Student: How does a small binder grip a helical surface that mixes aromatic rings with charges of both signs? The target is a DUF732 domain-containing protein from Actinomycetes.

Target: MKNRCGAAASAVLTVMSIGWATPAHADVDTDFANTLHGFGIYGQRDYNAWLAKIACRRLSTGVDADASQSAVFLSRNLARTMNTGQVWQFLGTAVSLYCPQHTAALAEMSGDRR

Starting binder, 71 residues: EEMITAKEALEMLKKAKAEGDLSENQRELFNDMIAYFEDIVEELENGEEPEVGELTEEKVRNMIENVLYPQ

Predicted structure:
């Protein structure tokens, strides 16, 4: 601690903890898009990322009272070509990346959560 | 790669909402986006570090365009 030799503490390790660094992953929106592509879910990257963040907020504030209401919200705002399973894959991925505190609520409500 | 503030994003979203001839669903989605950024601004004012990610004018424009002209 006292004898640090200008290592990038990140604090030390400047890259990791100076106020400009994101704490978990530099580009979570890209990670989201890549995971969705694995499920065959496509669409505009930025739109999908924000829709996911909105879904998280709706769960946290109670606008969506449960995961089923979140799935309905997503289904009316995602491409009409997405089937029900893909909507739930979208929601599950969104929760895991953007609001993992809601994971347990999803598991119980999805019924077929993978 | 030019970042904007959450307040600037809020203003863009409010302007788009006010200028658009919106369906009920589009209006609800704009309201959700506005509320999301209002929460971010409040967290910043409280000295917190909200997880916003890279916030640019281009990203906000893309959000707006996809609400107005869905695929």
């Amino acid at each position: 601690m006292k004898n640090r030799c200008g290592a990038a503490a990140s604090a030390v390790l400047t890259v990791m903890s100076i106020g400009w660094a994101t704490p978990a992953h530099a580009d979570v929106d890209t990670d989201f898009a890549n995971t969705l592509h694995g499920f065959g879910i496509y669409g505009q990257r930025d739109y999908n990322a924000w829709l996911a963040k909105i879904a998280c907020r709706r769960l946290s504030t109670g606008v969506d009272a449960d995961a089923s209401q979140s799935a309905v919200f997503l289904s009316r705002n995602l491409a009409r070509t997405m089937n029900t399973g893909q909507v739930w894959q979208f929601l599950g991925t969104a929760v895991s990346l953007y609001c993992p505190q809601h994971t347990a609520a999803l598991a119980e409500m999805s019924g077929d959560r993978r | 790669e030019e970042m904007i503030t959450a307040k600037e994003a809020l203003e863009m979203l409010k302007k788009a909402k006010a200028e658009g001839d919106l369906s009920e669903n589009q209006r609800e989605l704009f309201n959700d986006m506005i509320a999301y950024f209002e929460d971010i601004v409040e967290e910043l004012e409280n000295g917190e570090e909200p997880e916003v990610g890279e916030l640019t004018e281009e990203k906000v424009r893309n959000m707006i365009e996809n609400v107005l002209y869905p695929q």

Tutor: It has to cover rings such as the target's Tyr47, Trp50 and Phe73 while accommodating acidic Asp29 and Asp46 and basic Arg57, Arg58 and Arg76. Every structure and outcome here is computed, not measured. Each step mutates the binder and is compared with the working design, the best so far.

Student: How is binding affected by Tyr36 to Phe, in helix 2?

Tutor: Hardly at all, by prediction. Both rings lie against the target's Trp50, Lys53 and Arg57, so the hydroxyl seems dispensable. Tyr stays.

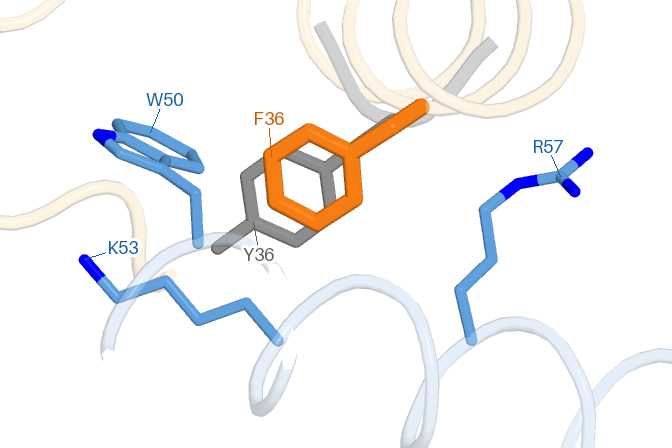
Tyr36 to Phe beside target Trp50, Lys53 and Arg57, with the old side chain gray, the new orange and target residues blue. Throughout, dashed lines are the polar contacts of just the one model drawn; some don't hold up in repeat predictions, and the text doesn't count them.

Student: If we make Asn25 to Ala, also in helix 2, do we lose affinity?

Tutor: Yes, predicted affinity falls. Asn hydrogen-bonds to the target's Arg76 and Asn77, whereas Ala has no polar side chain and loses touch. We keep Asn.

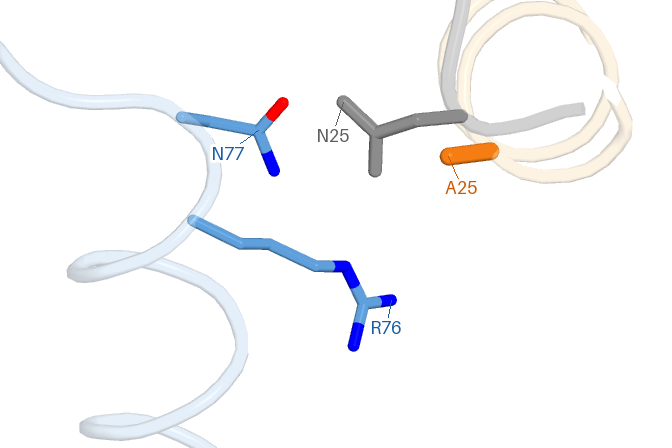
Asn25 to Ala, with target Arg76 and Asn77.

Student: What does Glu51 to Gln do to binding?

Tutor: Nothing notable is predicted. Neither side chain engages the target from this loop, and Glu remains.

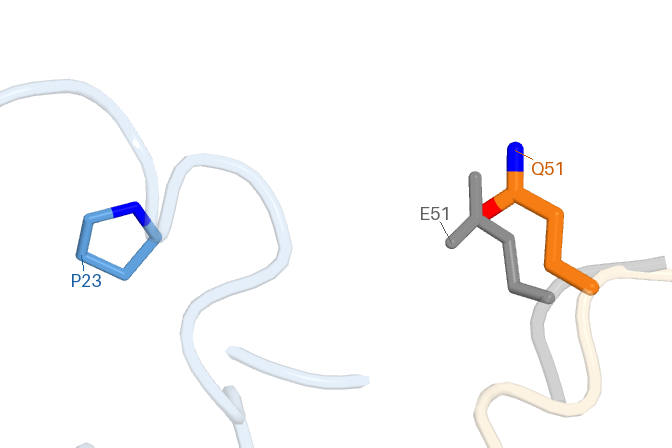
Glu51 to Gln, with target Pro23.

Student: Is the interaction likely to be reinforced by Asn66 to Gln, in helix 3?

Tutor: Yes, the prediction improves. Both amides rest against the target's Gln44 and Tyr47; the extra methylene may let Gln settle there more comfortably. It joins the working design.

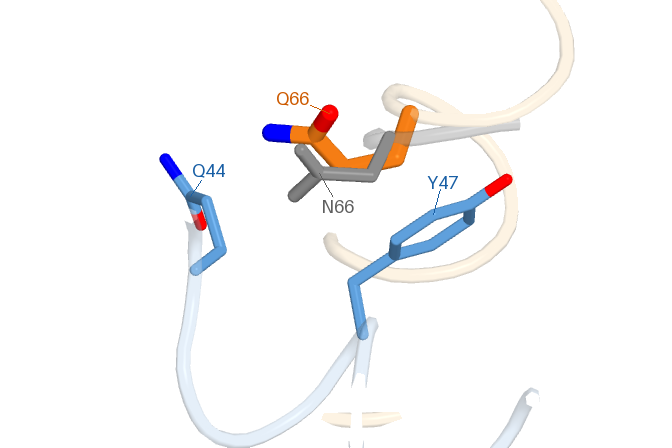
Asn66 to Gln, with target Gln44 and Tyr47.

Student: Does Asn25 to His favour binding or disfavour it?

Tutor: Disfavours it, in the model, so Asn stays. His keeps the hydrogen bond to target Asn77 and adds one to the backbone of Arg76, while binder Leu29 gains contact with target Tyr47. Those contacts don't explain the decline, though the ring may fit awkwardly.

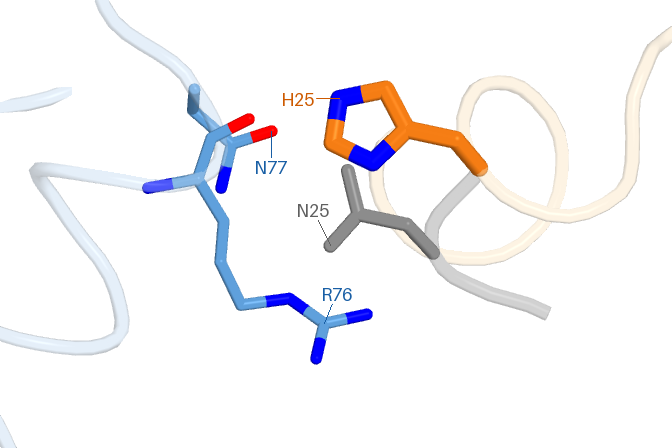
Asn25 to His, with target Arg76 and Asn77.

Student: How is binding affected by Glu42 to Lys, in helix 2?

Tutor: It isn't, really, in the prediction. Neither residue engages the target, and binder Asp32 loses its packing against target Arg58 at no evident cost. Glu stays.

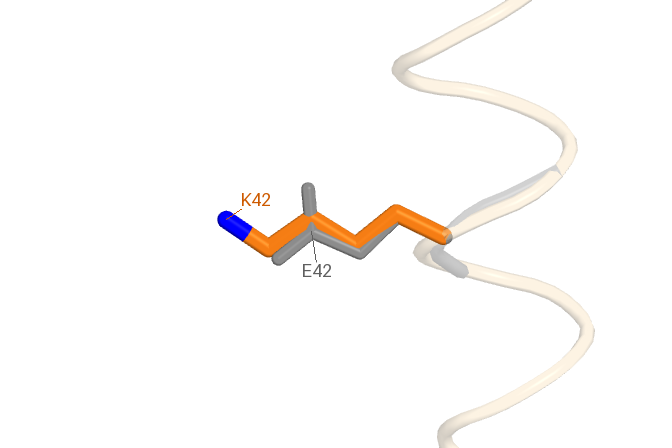
Glu42 to Lys, with the old binder laid onto the new pose.

Student: Do we lose affinity with Tyr36 to Pro?

Tutor: Yes, predicted affinity drops sharply, and the binder can no longer be placed reliably. Pro removes the ring that meets target Trp50, Lys53 and Arg57. Lacking a backbone NH, it probably also disrupts helix 2. Tyr remains.

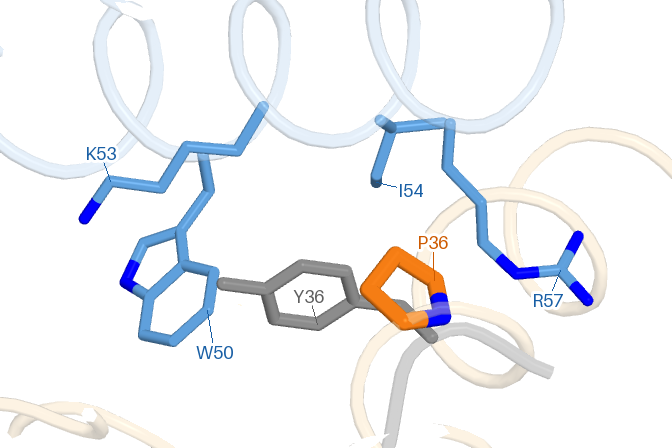
Tyr36 to Pro, laid onto the earlier design's pose, with target Trp50, Lys53, Ile54 and Arg57.

Student: What does Asn25 to Glu do to binding?

Tutor: It greatly weakens predicted binding. The hydrogen bond to target Asn77 disappears, and Glu finds no lasting partner despite the arginines nearby. Binder Leu29 gains target Tyr47, while binder Asp32 loses packing against Arg58. Taken with Ala and His, this suggests the spot suits a compact, neutral amide, so we retain Asn.

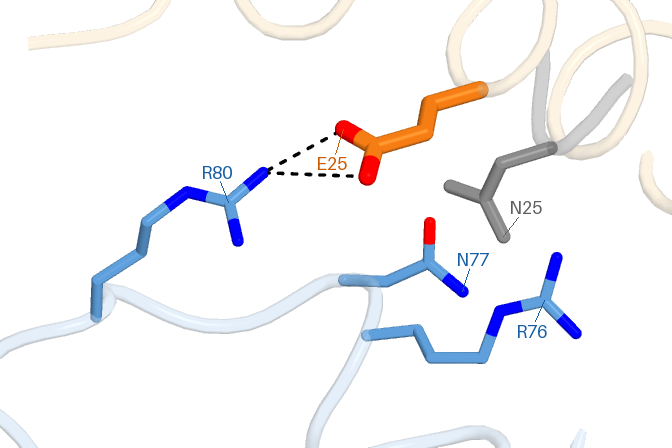
Asn25 to Glu, with target Arg76, Asn77 and Arg80.

Student: Is Phe37 to Met, in helix 2, likely to reinforce the interaction?

Tutor: Yes, it is likely reinforced, and Met is adopted. It touches target Trp50 as Phe does, but binder Met33 now reaches Trp50 too, and binder Met63 meets target Tyr47. A flexible chain may let its neighbours nestle closer than a rigid ring allows.

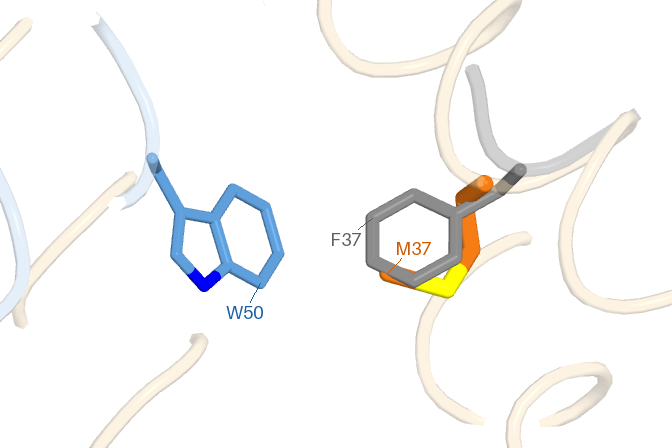
Phe37 to Met, with target Trp50.

Student: Does Lys59 to Ser, in helix 3, favour or disfavour binding?

Tutor: The prediction disfavours it. Ser still touches target Asp46 and escapes Lys's proximity to the positive target Arg45, and binder Tyr36 gains contact with Arg57. Even so, a long, positive side chain seems to suit this acidic neighbourhood better. Lys stays.

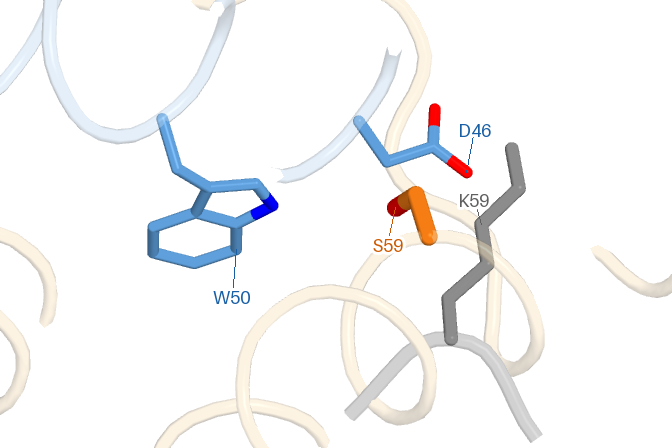
Lys59 to Ser, with target Asp46 and Trp50.

Student: How is binding affected by Glu43 to Lys, in helix 2?

Tutor: Positively, the model says, so Lys is carried forward. Neither residue holds a contact with the target, although binder Met33 gains one with target Tyr47. Any benefit is presumably indirect, perhaps from easing repulsion within this acidic binder.

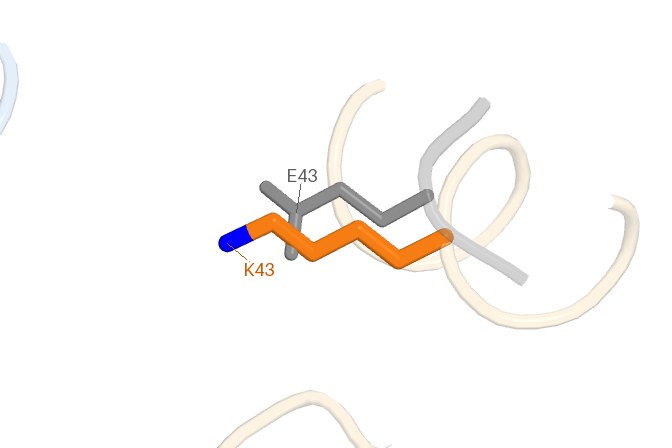
Glu43 to Lys, with no target residue close enough to draw.

Student: If we make Thr56 to Pro, in the loop before helix 3, do we lose affinity?

Tutor: Yes, computed affinity falls, and Thr stays. Neither engages the target, but binder Met33 loses target Tyr47 and binder Tyr36 loses Trp50 and Ile54, while binder Asp32 regains packing against Arg58. Thr may cap the start of helix 3, which Pro cannot do.

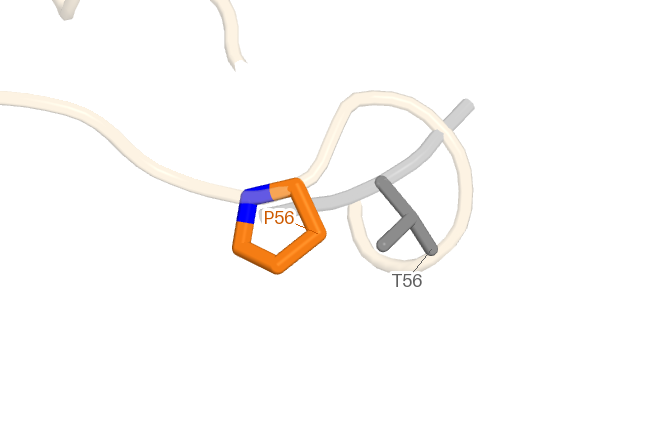
Thr56 to Pro, with no target residue close enough to draw.

Student: What do Glu2 to Leu, Met33 to Ala, Ala35 to Gly and Val52 to Gln do together?

Tutor: They strengthen predicted binding, and all four enter the working design. In helix 2, Ala33 keeps target Trp50 but gives up Met's contacts with Tyr47 and Ile54. Gly35 makes a backbone hydrogen bond to target Arg57, which Ala only grazes. In the loops, position 2 stays clear of the target and position 52 still just brushes its Lys53.

The binder also repositions. Its Lys59 gains a salt bridge to target Asp29 and a backbone hydrogen bond with Trp50, and its Asn62 meets Gln44. Meanwhile binder Tyr36 leaves Ile54, and binder Met63 leaves Asp46 and Tyr47. Smaller side chains may permit this new seating, but no single mutation can be credited.

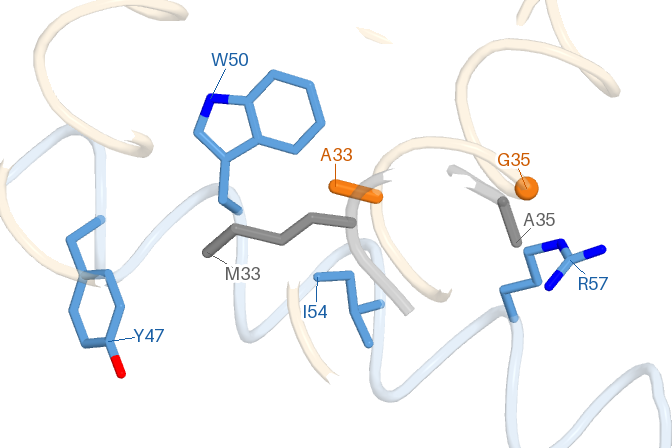
Met33 to Ala and Ala35 to Gly, with target Tyr47, Trp50, Ile54 and Arg57.

Student: Are Glu51 to Ala, Glu54 to Lys, Lys59 to Glu and Met63 to Lys likely to reinforce the interaction as a set?

Tutor: No, it is likely undermined severely, and none is kept. Loop positions 51 and 54 lose faint contacts with target Tyr98 and Ala26. Glu59 forfeits the Asp29 salt bridge and the Trp50 hydrogen bond, and puts negative charge beside target Asp46. Lys63, in helix 3, keeps Trp50 and adds Asp46.

As the binder moves, its Leu13 and Met37 leave Trp50 and its Asn62 leaves Gln44, though its Val67 gains Trp50 and its Tyr36 gains Arg57. The charge reversal at 59 is a plausible culprit, but it isn't isolated.

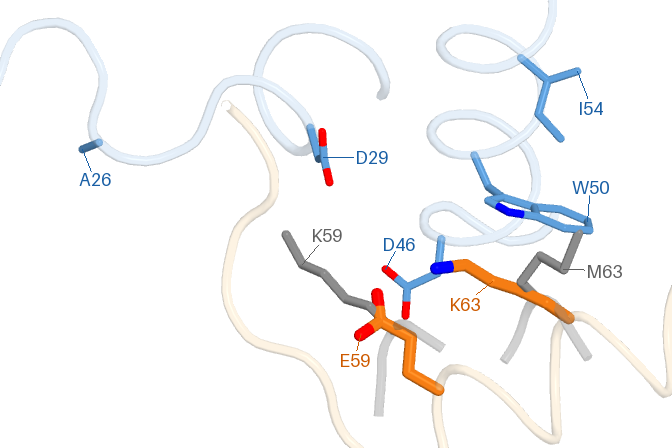
Lys59 to Glu and Met63 to Lys, with target Ala26, Asp29, Asp46, Trp50 and Ile54.

Student: On the current working design, does Thr56 to Pro favour binding or disfavour it?

Tutor: It is predicted to disfavour it strongly, so Thr remains. Again the position engages nothing on the target, yet binder Leu13 loses Trp50 and binder Asn62 loses Gln44, while Tyr36 gains Arg57. Both results suggest this loop helps position the helices.

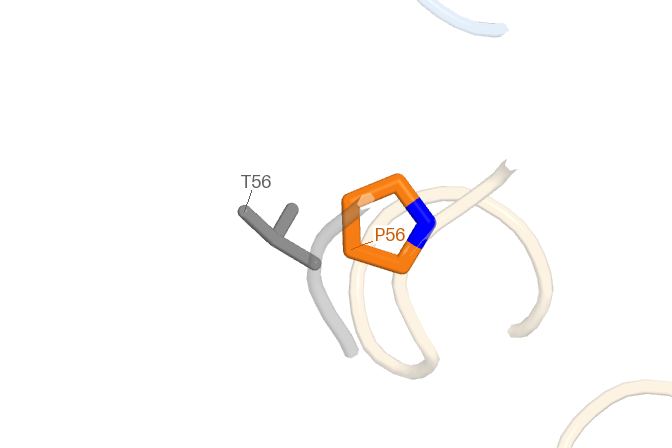
Thr56 to Pro, with no target residue within drawing range.

Student: How is binding affected by Gly20 to Ala?

Tutor: It is essentially unchanged in the model. This loop position makes no lasting contact with the target either way, and Gly stays.

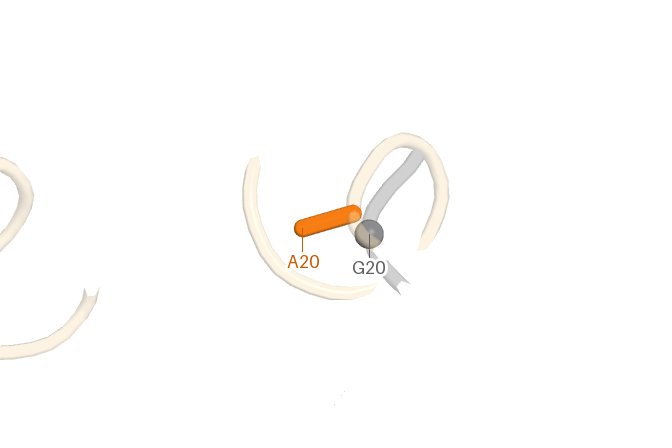
Gly20 to Ala, with no target residue close enough to draw.

Student: If we make Glu42 to Lys in this background, do we lose affinity?

Tutor: No, predicted affinity is kept, and Glu is left in place. Neither residue engages the target. Unlike at position 43, the reversal brings no gain, so added positive charge is no general recipe.

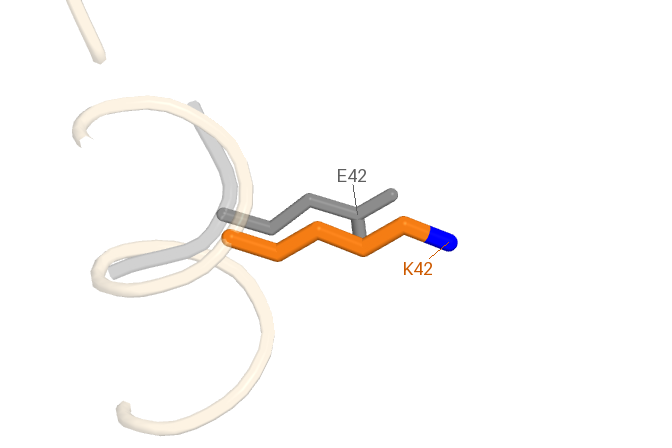
Glu42 to Lys, with no target residue close enough to draw.

Student: Which design comes out best overall?

Tutor: The one carrying Glu2 to Leu, Met33 to Ala, Ala35 to Gly, Phe37 to Met, Glu43 to Lys, Val52 to Gln and Asn66 to Gln. It is predicted to bind far better than the start, with a confidently modelled interface.

Final binder: ELMITAKEALEMLKKAKAEGDLSENQRELFNDAIGYMEDIVEKLENGEEPEQGELTEEKVRNMIEQVLYPQ

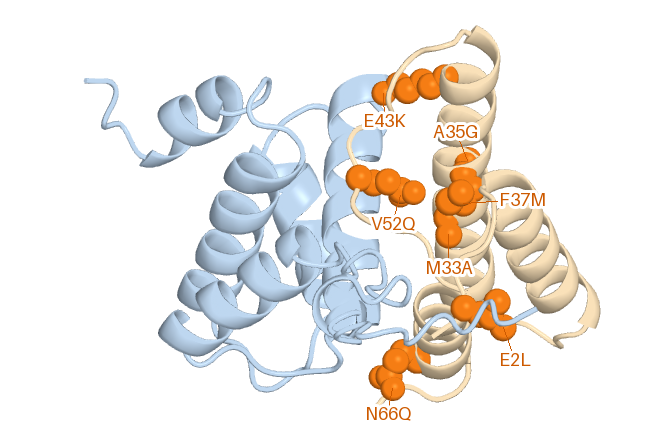
The final complex, target pale blue and binder pale orange, with side chains that differ from the start as orange spheres.

Student: So what does this target want from a binder?

Tutor: The predictions favour a largely nonpolar cradle around its Trp50, built from binder Leu13, Ala33, Tyr36, Met37 and Met63, with either Tyr or Phe at 36 and flexible Met at 37. Binder Leu29 covers the target's Phe73.

Around that, they favour matched polar groups: Asn at 25 for target Asn77, Gln at 66 against Gln44 and Tyr47, Asn62 bonding to Asp46, and Lys at 59 facing Asp29 and Asp46. Binder Glu28, Asp32 and Asp39 pair with the target's arginines, although no step tests those three.

They argue against Ala, His or Glu at 25, Ser and probably an acid at 59, and Pro at 36 or 56, even though 56 lies outside the interface.